Student: Which surface does this nanobody cover?

Tutor: A largely helical face, with neighboring loops, on an NAD(+)--protein-arginine ADP-ribosyltransferase from Vibrionaceae. All structures and binding changes here are computed predictions, not measurements.

Student: The target sequence is: MISVLGRFEFEKCAEFLNLDIYNTNDQIQNYKIAIMNYTSRRYRDVNAGIRFGETHEKHIRAATLLTEALLWLPIYNNDYVVRYSDLNPEYEEKIRIPGEEITEPGFTSTSADPNFELDVPRNYKLIIKHCSGRYIADYSEHPHEQEVLIRAGATFIVESFDEETQTAYLTEKEKDSPDSENSHVDINNLTQENIIADNAEALIGGEV

The starting nanobody, our first template, is: EVQLVESGGGLVQAGGSLRLSCVASGIIFDNKMYAWYRQPPGNERDWVATIIRSKTVYADSVKGRFTVSRDNAKNTLYLQMNSLEPEDTATYYCWDIYSDLWGQGTLVTVSS

Structure prediction before any mutation:
Amino acid sequence: MISVLGRFEFEKCAEFLNLDIYNTNDQIQNYKIAIMNYTSRRYRDVNAGIRFGETHEKHIRAATLLTEALLWLPIYNNDYVVRYSDLNPEYEEKIRIPGEEITEPGFTSTSADPNFELDVPRNYKLIIKHCSGRYIADYSEHPHEQEVLIRAGATFIVESFDEETQTAYLTEKEKDSPDSENSHVDINNLTQENIIADNAEALIGGEV
Amino acid sequence: EVQLVESGGGLVQAGGSLRLSCVASGIIFDNKMYAWYRQPPGNERDWVATIIRSKTVYADSVKGRFTVSRDNAKNTLYLQMNSLEPEDTATYYCWDIYSDLWGQGTLVTVSS
Repeated sequence: MISVLGRFEFEKCAEFLNLDIYNTNDQIQNYKIAIMNYTSRRYRDVNAGIRFGETHEKHIRAATLLTEALLWLPIYNNDYVVRYSDLNPEYEEKIRIPGEEITEPGFTSTSADPNFELDVPRNYKLIIKHCSGRYIADYSEHPHEQEVLIRAGATFIVESFDEETQTAYLTEKEKDSPDSENSHVDINNLTQENIIADNAEALIGGEV
Repeated sequence: EVQLVESGGGLVQAGGSLRLSCVASGIIFDNKMYAWYRQPPGNERDWVATIIRSKTVYADSVKGRFTVSRDNAKNTLYLQMNSLEPEDTATYYCWDIYSDLWGQGTLVTVSS
């Protein structure tokens, strides 16, 4: 775990979770720390590492471990989760077109609370019928967000968009399909705006 | 349907080298997150390396000896293993992290 995060961040996460910092071989403890690290301040670096590969290798190691941690957790048992986002211009166009597919290479933060609102407004509300989301609030620096974390590389199908409420209705596609990988352009065309928008909200996550 | 098939395993003497291949039967290999894991006999799977786009990271136990690369035209992920040690004896798996899809594995045995 120290080799994944570095000593300083490991000790901070373990202290926040009240974990034994001397038990570095407990894999479940490592999963909890990976979730805490993501939810604290590192979600930007973890997601940027996945999207662009231009971050410190420790964040890529953390992303790998976080994926394992999500598989250890049960899938969140309610169908719908909520995300507020400013979205990049490319995704803004796509969310208005039923049947379009959007593949997010990073993790997607959402809330189990349908009434949850961010302190900082966002342009769009996303209502997502997920299939891979895991409830992580028990290990989060921000448990009041009731965060449900959707796996890296999820593809979302646009069901509808409501112009009056600026609300997109999305369904997470079960398992990656080879056909959906033809939205390659979307992944490869991520921009600084994509990073900035995602970081600004953090999900529900808009608080860091 | 996407499938992952590992190959290139076998018996090798300590200090030797092997190159493992993981072939994806699918349309796009390029932008996915992939990993190599290994399972020593009687033990749990251990992380070996992760590749995302052009960035590769390694477990400390293999860093400097193992190298991951990919050939997108062939939909193939490679693991070059140099300076092999008996402790590297394991079944090696590739993992398509986005699809949560594992190969069936290829056995590497390193004799002293």

Numbering runs sequentially along each chain, not by an antibody scheme. Each candidate is compared with the template, the best design so far. What does I28->S/N31->G do?

Tutor: It scores about level with the template. Neither CDR1 position holds a lasting contact with the target before or after, although the binder shifts.

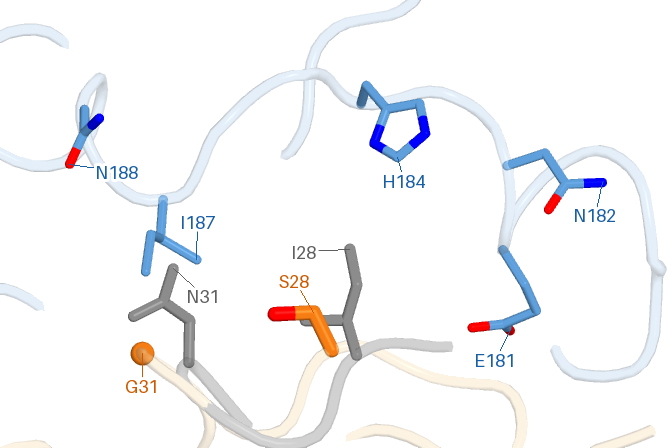
I28->S/N31->G, with old side chains gray, new ones orange and target residues blue, including N182, I187 and N188. In every panel, a dashed line is a polar contact in that particular model; a bond that most other predictions lack is treated as absent in the text.

Student: And I28->P/Y98->L?

Tutor: Predicted binding is essentially unchanged. In CDR3, leucine loses tyrosine's hydrogen bond to the target's P105 backbone, but still lies against P105, A152 and G153, adds I50, and keeps the main-chain bond to R151. Binder position 28 stays unengaged.

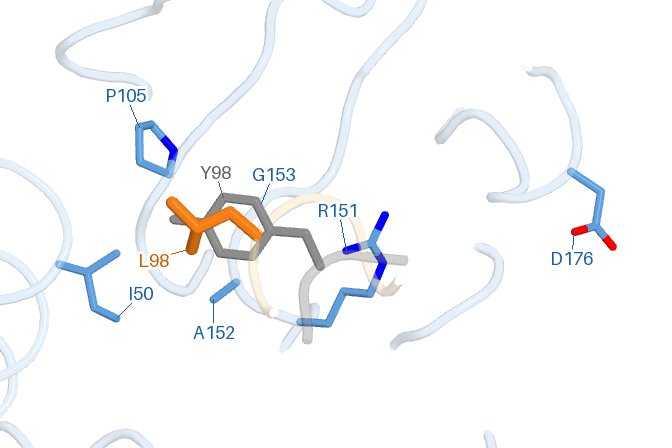
Y98->L beside target I50, P105, R151, A152 and G153.

Student: What about N31->D/R53->Y/Y98->T?

Tutor: The calculation disfavors it. Binder R53 and Y98 both hydrogen-bond to target backbone in the template, but this candidate cannot be placed reliably, and no single edit can be blamed.

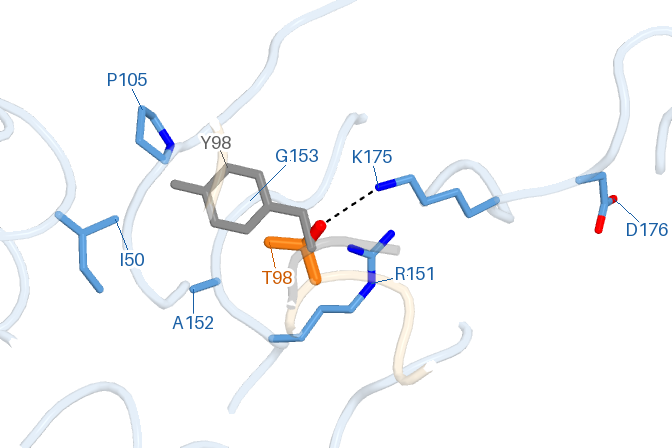
Y98->T with target P105, R151 and G153.

Student: How does K55->L fare?

Tutor: No real change in affinity is expected. This CDR2 side chain stays against target I60 and trades E57 for G53, apparently an even exchange.

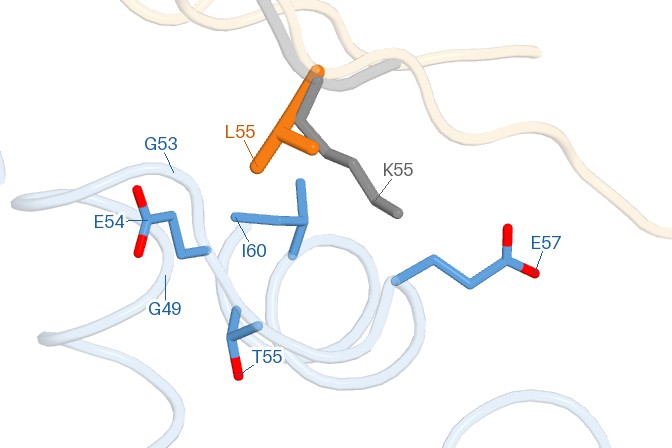
K55->L near target G53, E57 and I60.

Student: And S99->F in CDR3?

Tutor: It is predicted to bind worse. Serine only grazes target R151 and K175. A bulky ring may suit those charged neighbors poorly, though the new binding geometry is uncertain.

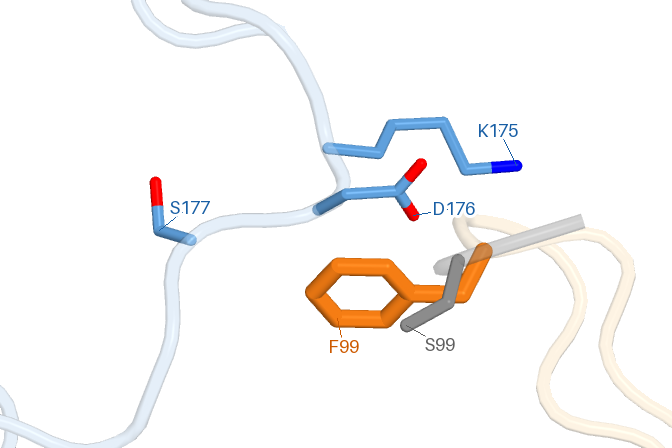
S99->F with target K175, D176 and S177.

Student: What happens with Y98->S?

Tutor: It scores about the same. Serine gives up target P105 and A152 but retains G153 and the main-chain bond to R151. Since leucine keeps that bond too, the backbone may matter more here than the ring.

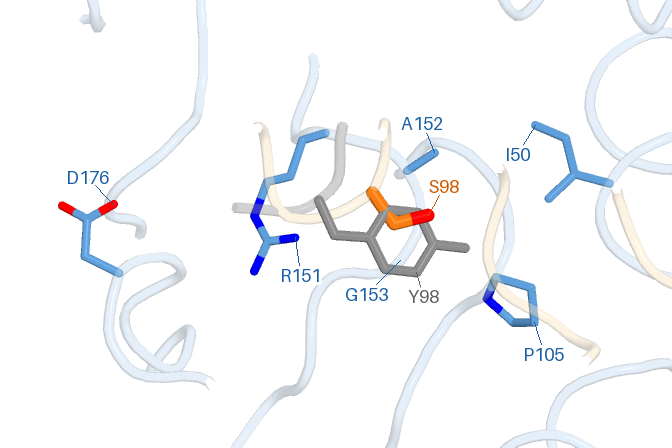
Y98->S beside target P105, R151, A152 and G153.

Student: And K55->M?

Tutor: The modelled interface improves, making this the template. Methionine keeps lysine's contacts with target E57 and I60 and adds E54 and T55 as the binder shifts. Its flexible, unbranched chain may follow this surface better than leucine does.

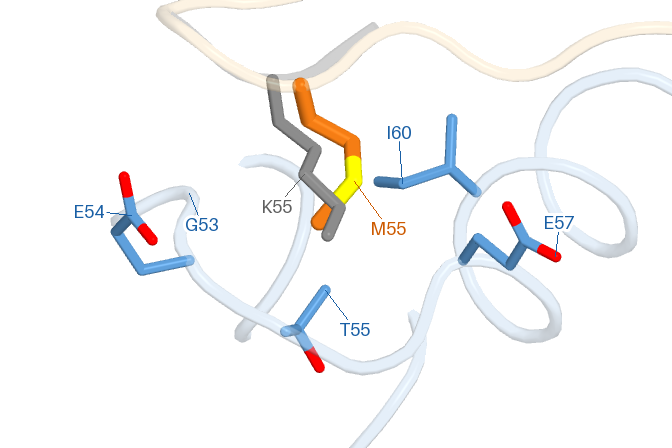
K55->M among target E54, T55, E57 and I60.

Student: What does M55->G do?

Tutor: It scores far below the template. Glycine removes the side chain lying across target E54, T55, E57 and I60, and no dependable arrangement emerges. This template seems to rely on that support.

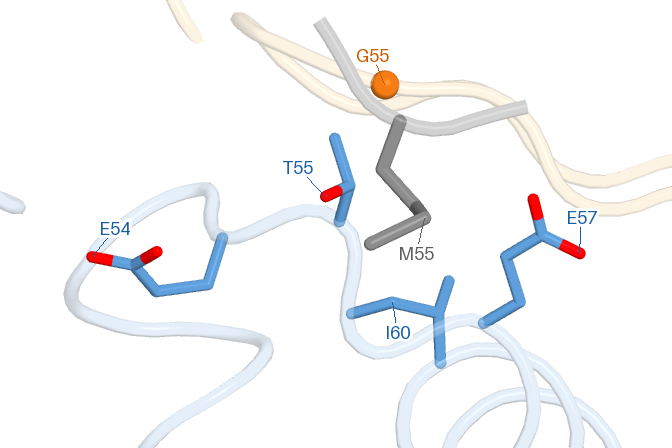
M55->G with target E54, T55, E57 and I60.

Student: How about M33->L in CDR1?

Tutor: That is expected to reduce affinity. Methionine touches target I50 and A63, whereas leucine keeps only I50, perhaps for lack of reach. The binder also moves, and its M55 loses target T55.

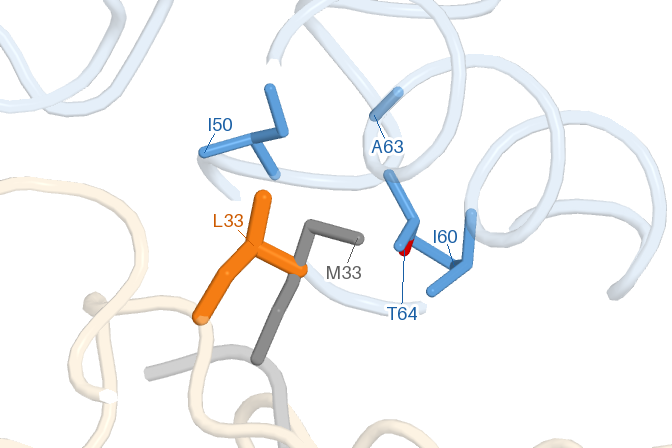
M33->L near target I50, I60, A63 and T64.

Student: And R53->D in CDR2?

Tutor: The calculation has no clear preference, so the template stays. Arginine's bond to the target's R51 backbone and its contact with F52 disappear. Binder K32 picks up that backbone and target P105, possibly compensating.

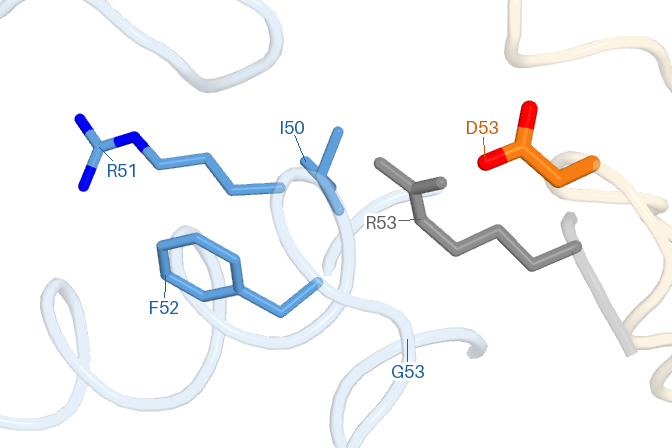
R53->D beside target I50, R51, F52 and G53.

Student: What about V57->S/D100->L?

Tutor: It is predicted to bind far better and becomes the template. In CDR2, serine keeps valine's neighbors and adds a hydrogen bond to the target's E57 backbone. In CDR3, leucine forfeits aspartate's salt bridge with target K175, but keeps L71 and reaches R151, D179 and N182. The new bond, the broader packing or both could be responsible.

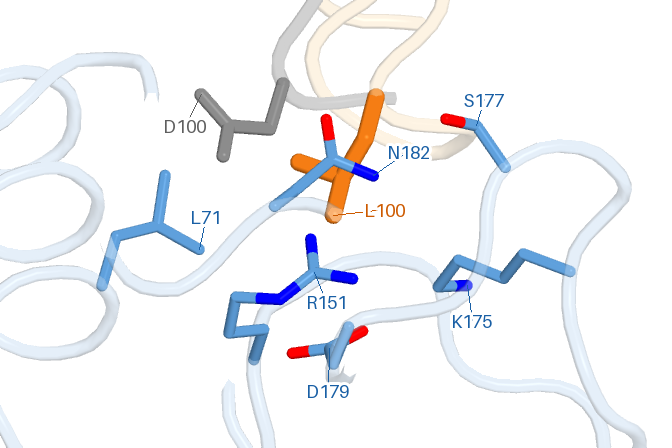
D100->L among target L71, R151, K175, D179 and N182.

Student: And S57->H/Y98->T/L101->T?

Tutor: The calculation strongly disfavors it. The replaced side chains bond to the backbone of target E57 and P105 and rest against S177, respectively. Histidine might crowd serine's site, but without a trustworthy structure the cause remains open.

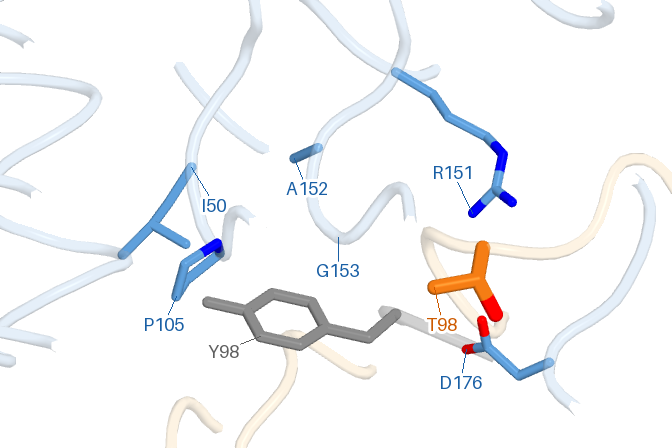
Y98->T near target P105, R151, A152 and G153.

Student: How does T50->K/M55->L/S99->W fare?

Tutor: It scores far below the template and has no reliable placement. Binder T50 sits against target I60 and hydrogen-bonds to T64, where a long, charged lysine may not fit. Replacing M55 or adding bulk near target K175 could also contribute.

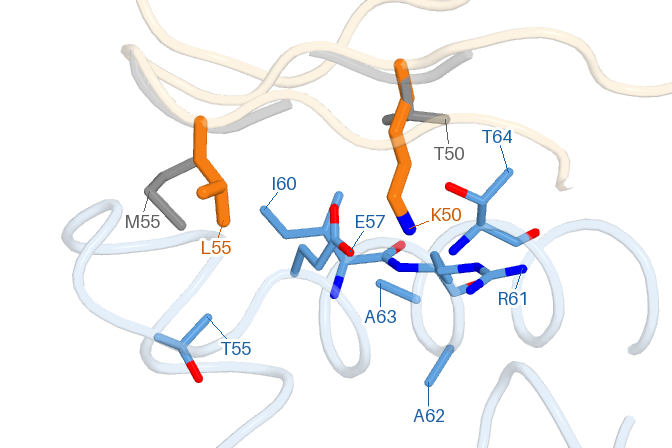
T50->K/M55->L, laid onto the earlier design's pose, with target T55, I60 and T64.

Student: What does R53->D do on the current template?

Tutor: Here it is expected to enhance affinity, and it is carried forward. Aspartate again surrenders target R51 and F52, while binder K32 meets P105 and now bonds to the backbone of I50. The edits at binder positions 57 and 100 apparently change what this exchange is worth.

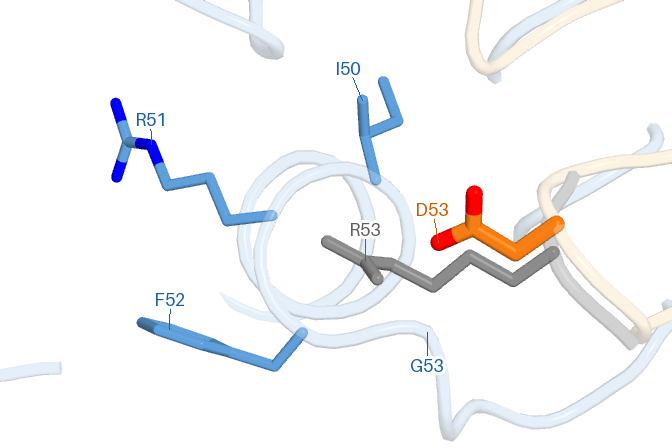
R53->D with target I50, R51, F52 and G53.

Student: And I52->L/T56->S/S57->V?

Tutor: The modelled interface deteriorates. Leucine preserves isoleucine's contacts with target I50 and I60, and binder T56 has little contact to lose. Valine gains target R61 but cannot make serine's bond to the E57 backbone, a plausible cause that this candidate does not isolate.

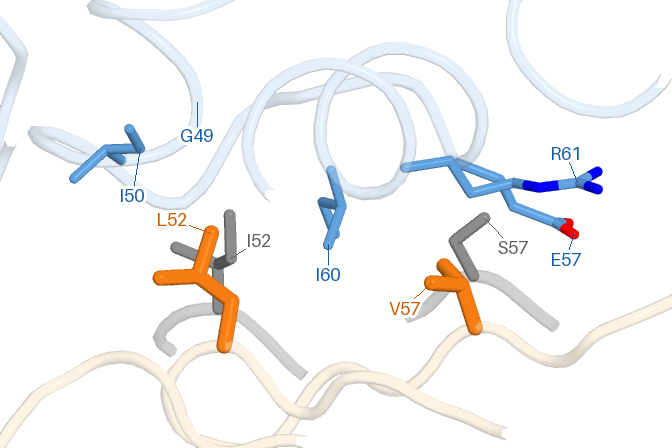
I52->L/S57->V beside target I50, E57, I60 and R61.

Student: What about M55->G/A59->D/S99->E?

Tutor: It is favored by the calculation and becomes the template. Glutamate forms a salt bridge with target K175, which serine only brushes, while binder position 59 stays unengaged. Binder R45 and I97 also gain main-chain bonds to target N188 and R151. Before this edit, M55 rests only on target G53, which may explain why glycine is now tolerated. No edit can take sole credit.

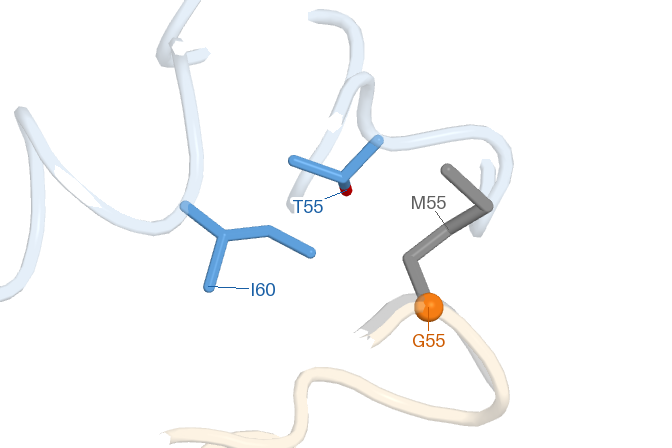
M55->G, with the old binder laid onto the new pose, near target T55 and I60.

Student: Which design is best overall?

Tutor: That one, predicted to bind far better than the start. It carries R53->D/K55->G/V57->S/A59->D/S99->E/D100->L.

Its sequence is: EVQLVESGGGLVQAGGSLRLSCVASGIIFDNKMYAWYRQPPGNERDWVATIIDSGTSYDDSVKGRFTVSRDNAKNTLYLQMNSLEPEDTATYYCWDIYELLWGQGTLVTVSS

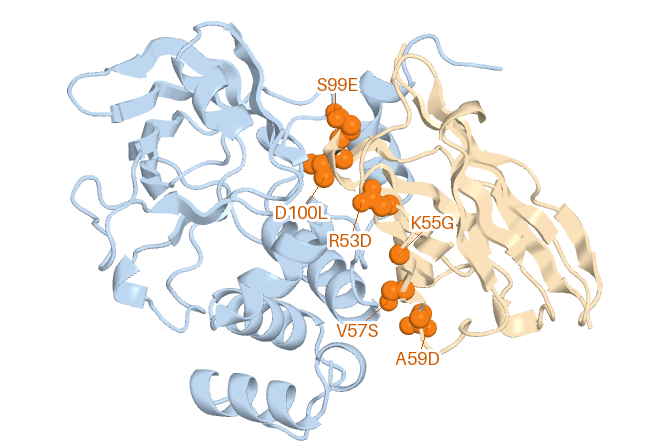
The final complex, target pale blue and binder pale orange, with side chains that differ from the start as orange spheres.

Student: So what does this target want from a binder?

Tutor: Along the helical face, the predictions favor nonpolar side chains at binder M33 and I52, beside small hydroxyl groups at T50 and S57 that bond to target T64 and E57. The framework contributes too: Y37 bonds to target E68, while W47 and D60 engage R61.

In CDR3, they favor designs with an acidic residue at 99 facing target K175, leucine at 100 against L71, and main-chain bonds to R151. Binder position 98 tolerates leucine or serine on the starting template.

They disfavor leucine at binder position 33 and large aromatics at 99, and, less certainly, lysine at 50 and histidine or valine at 57. Positions 53 and 55 depend on context: aspartate and glycine appear there in favored designs only alongside other edits, so check what a side chain supports in the current template before removing it.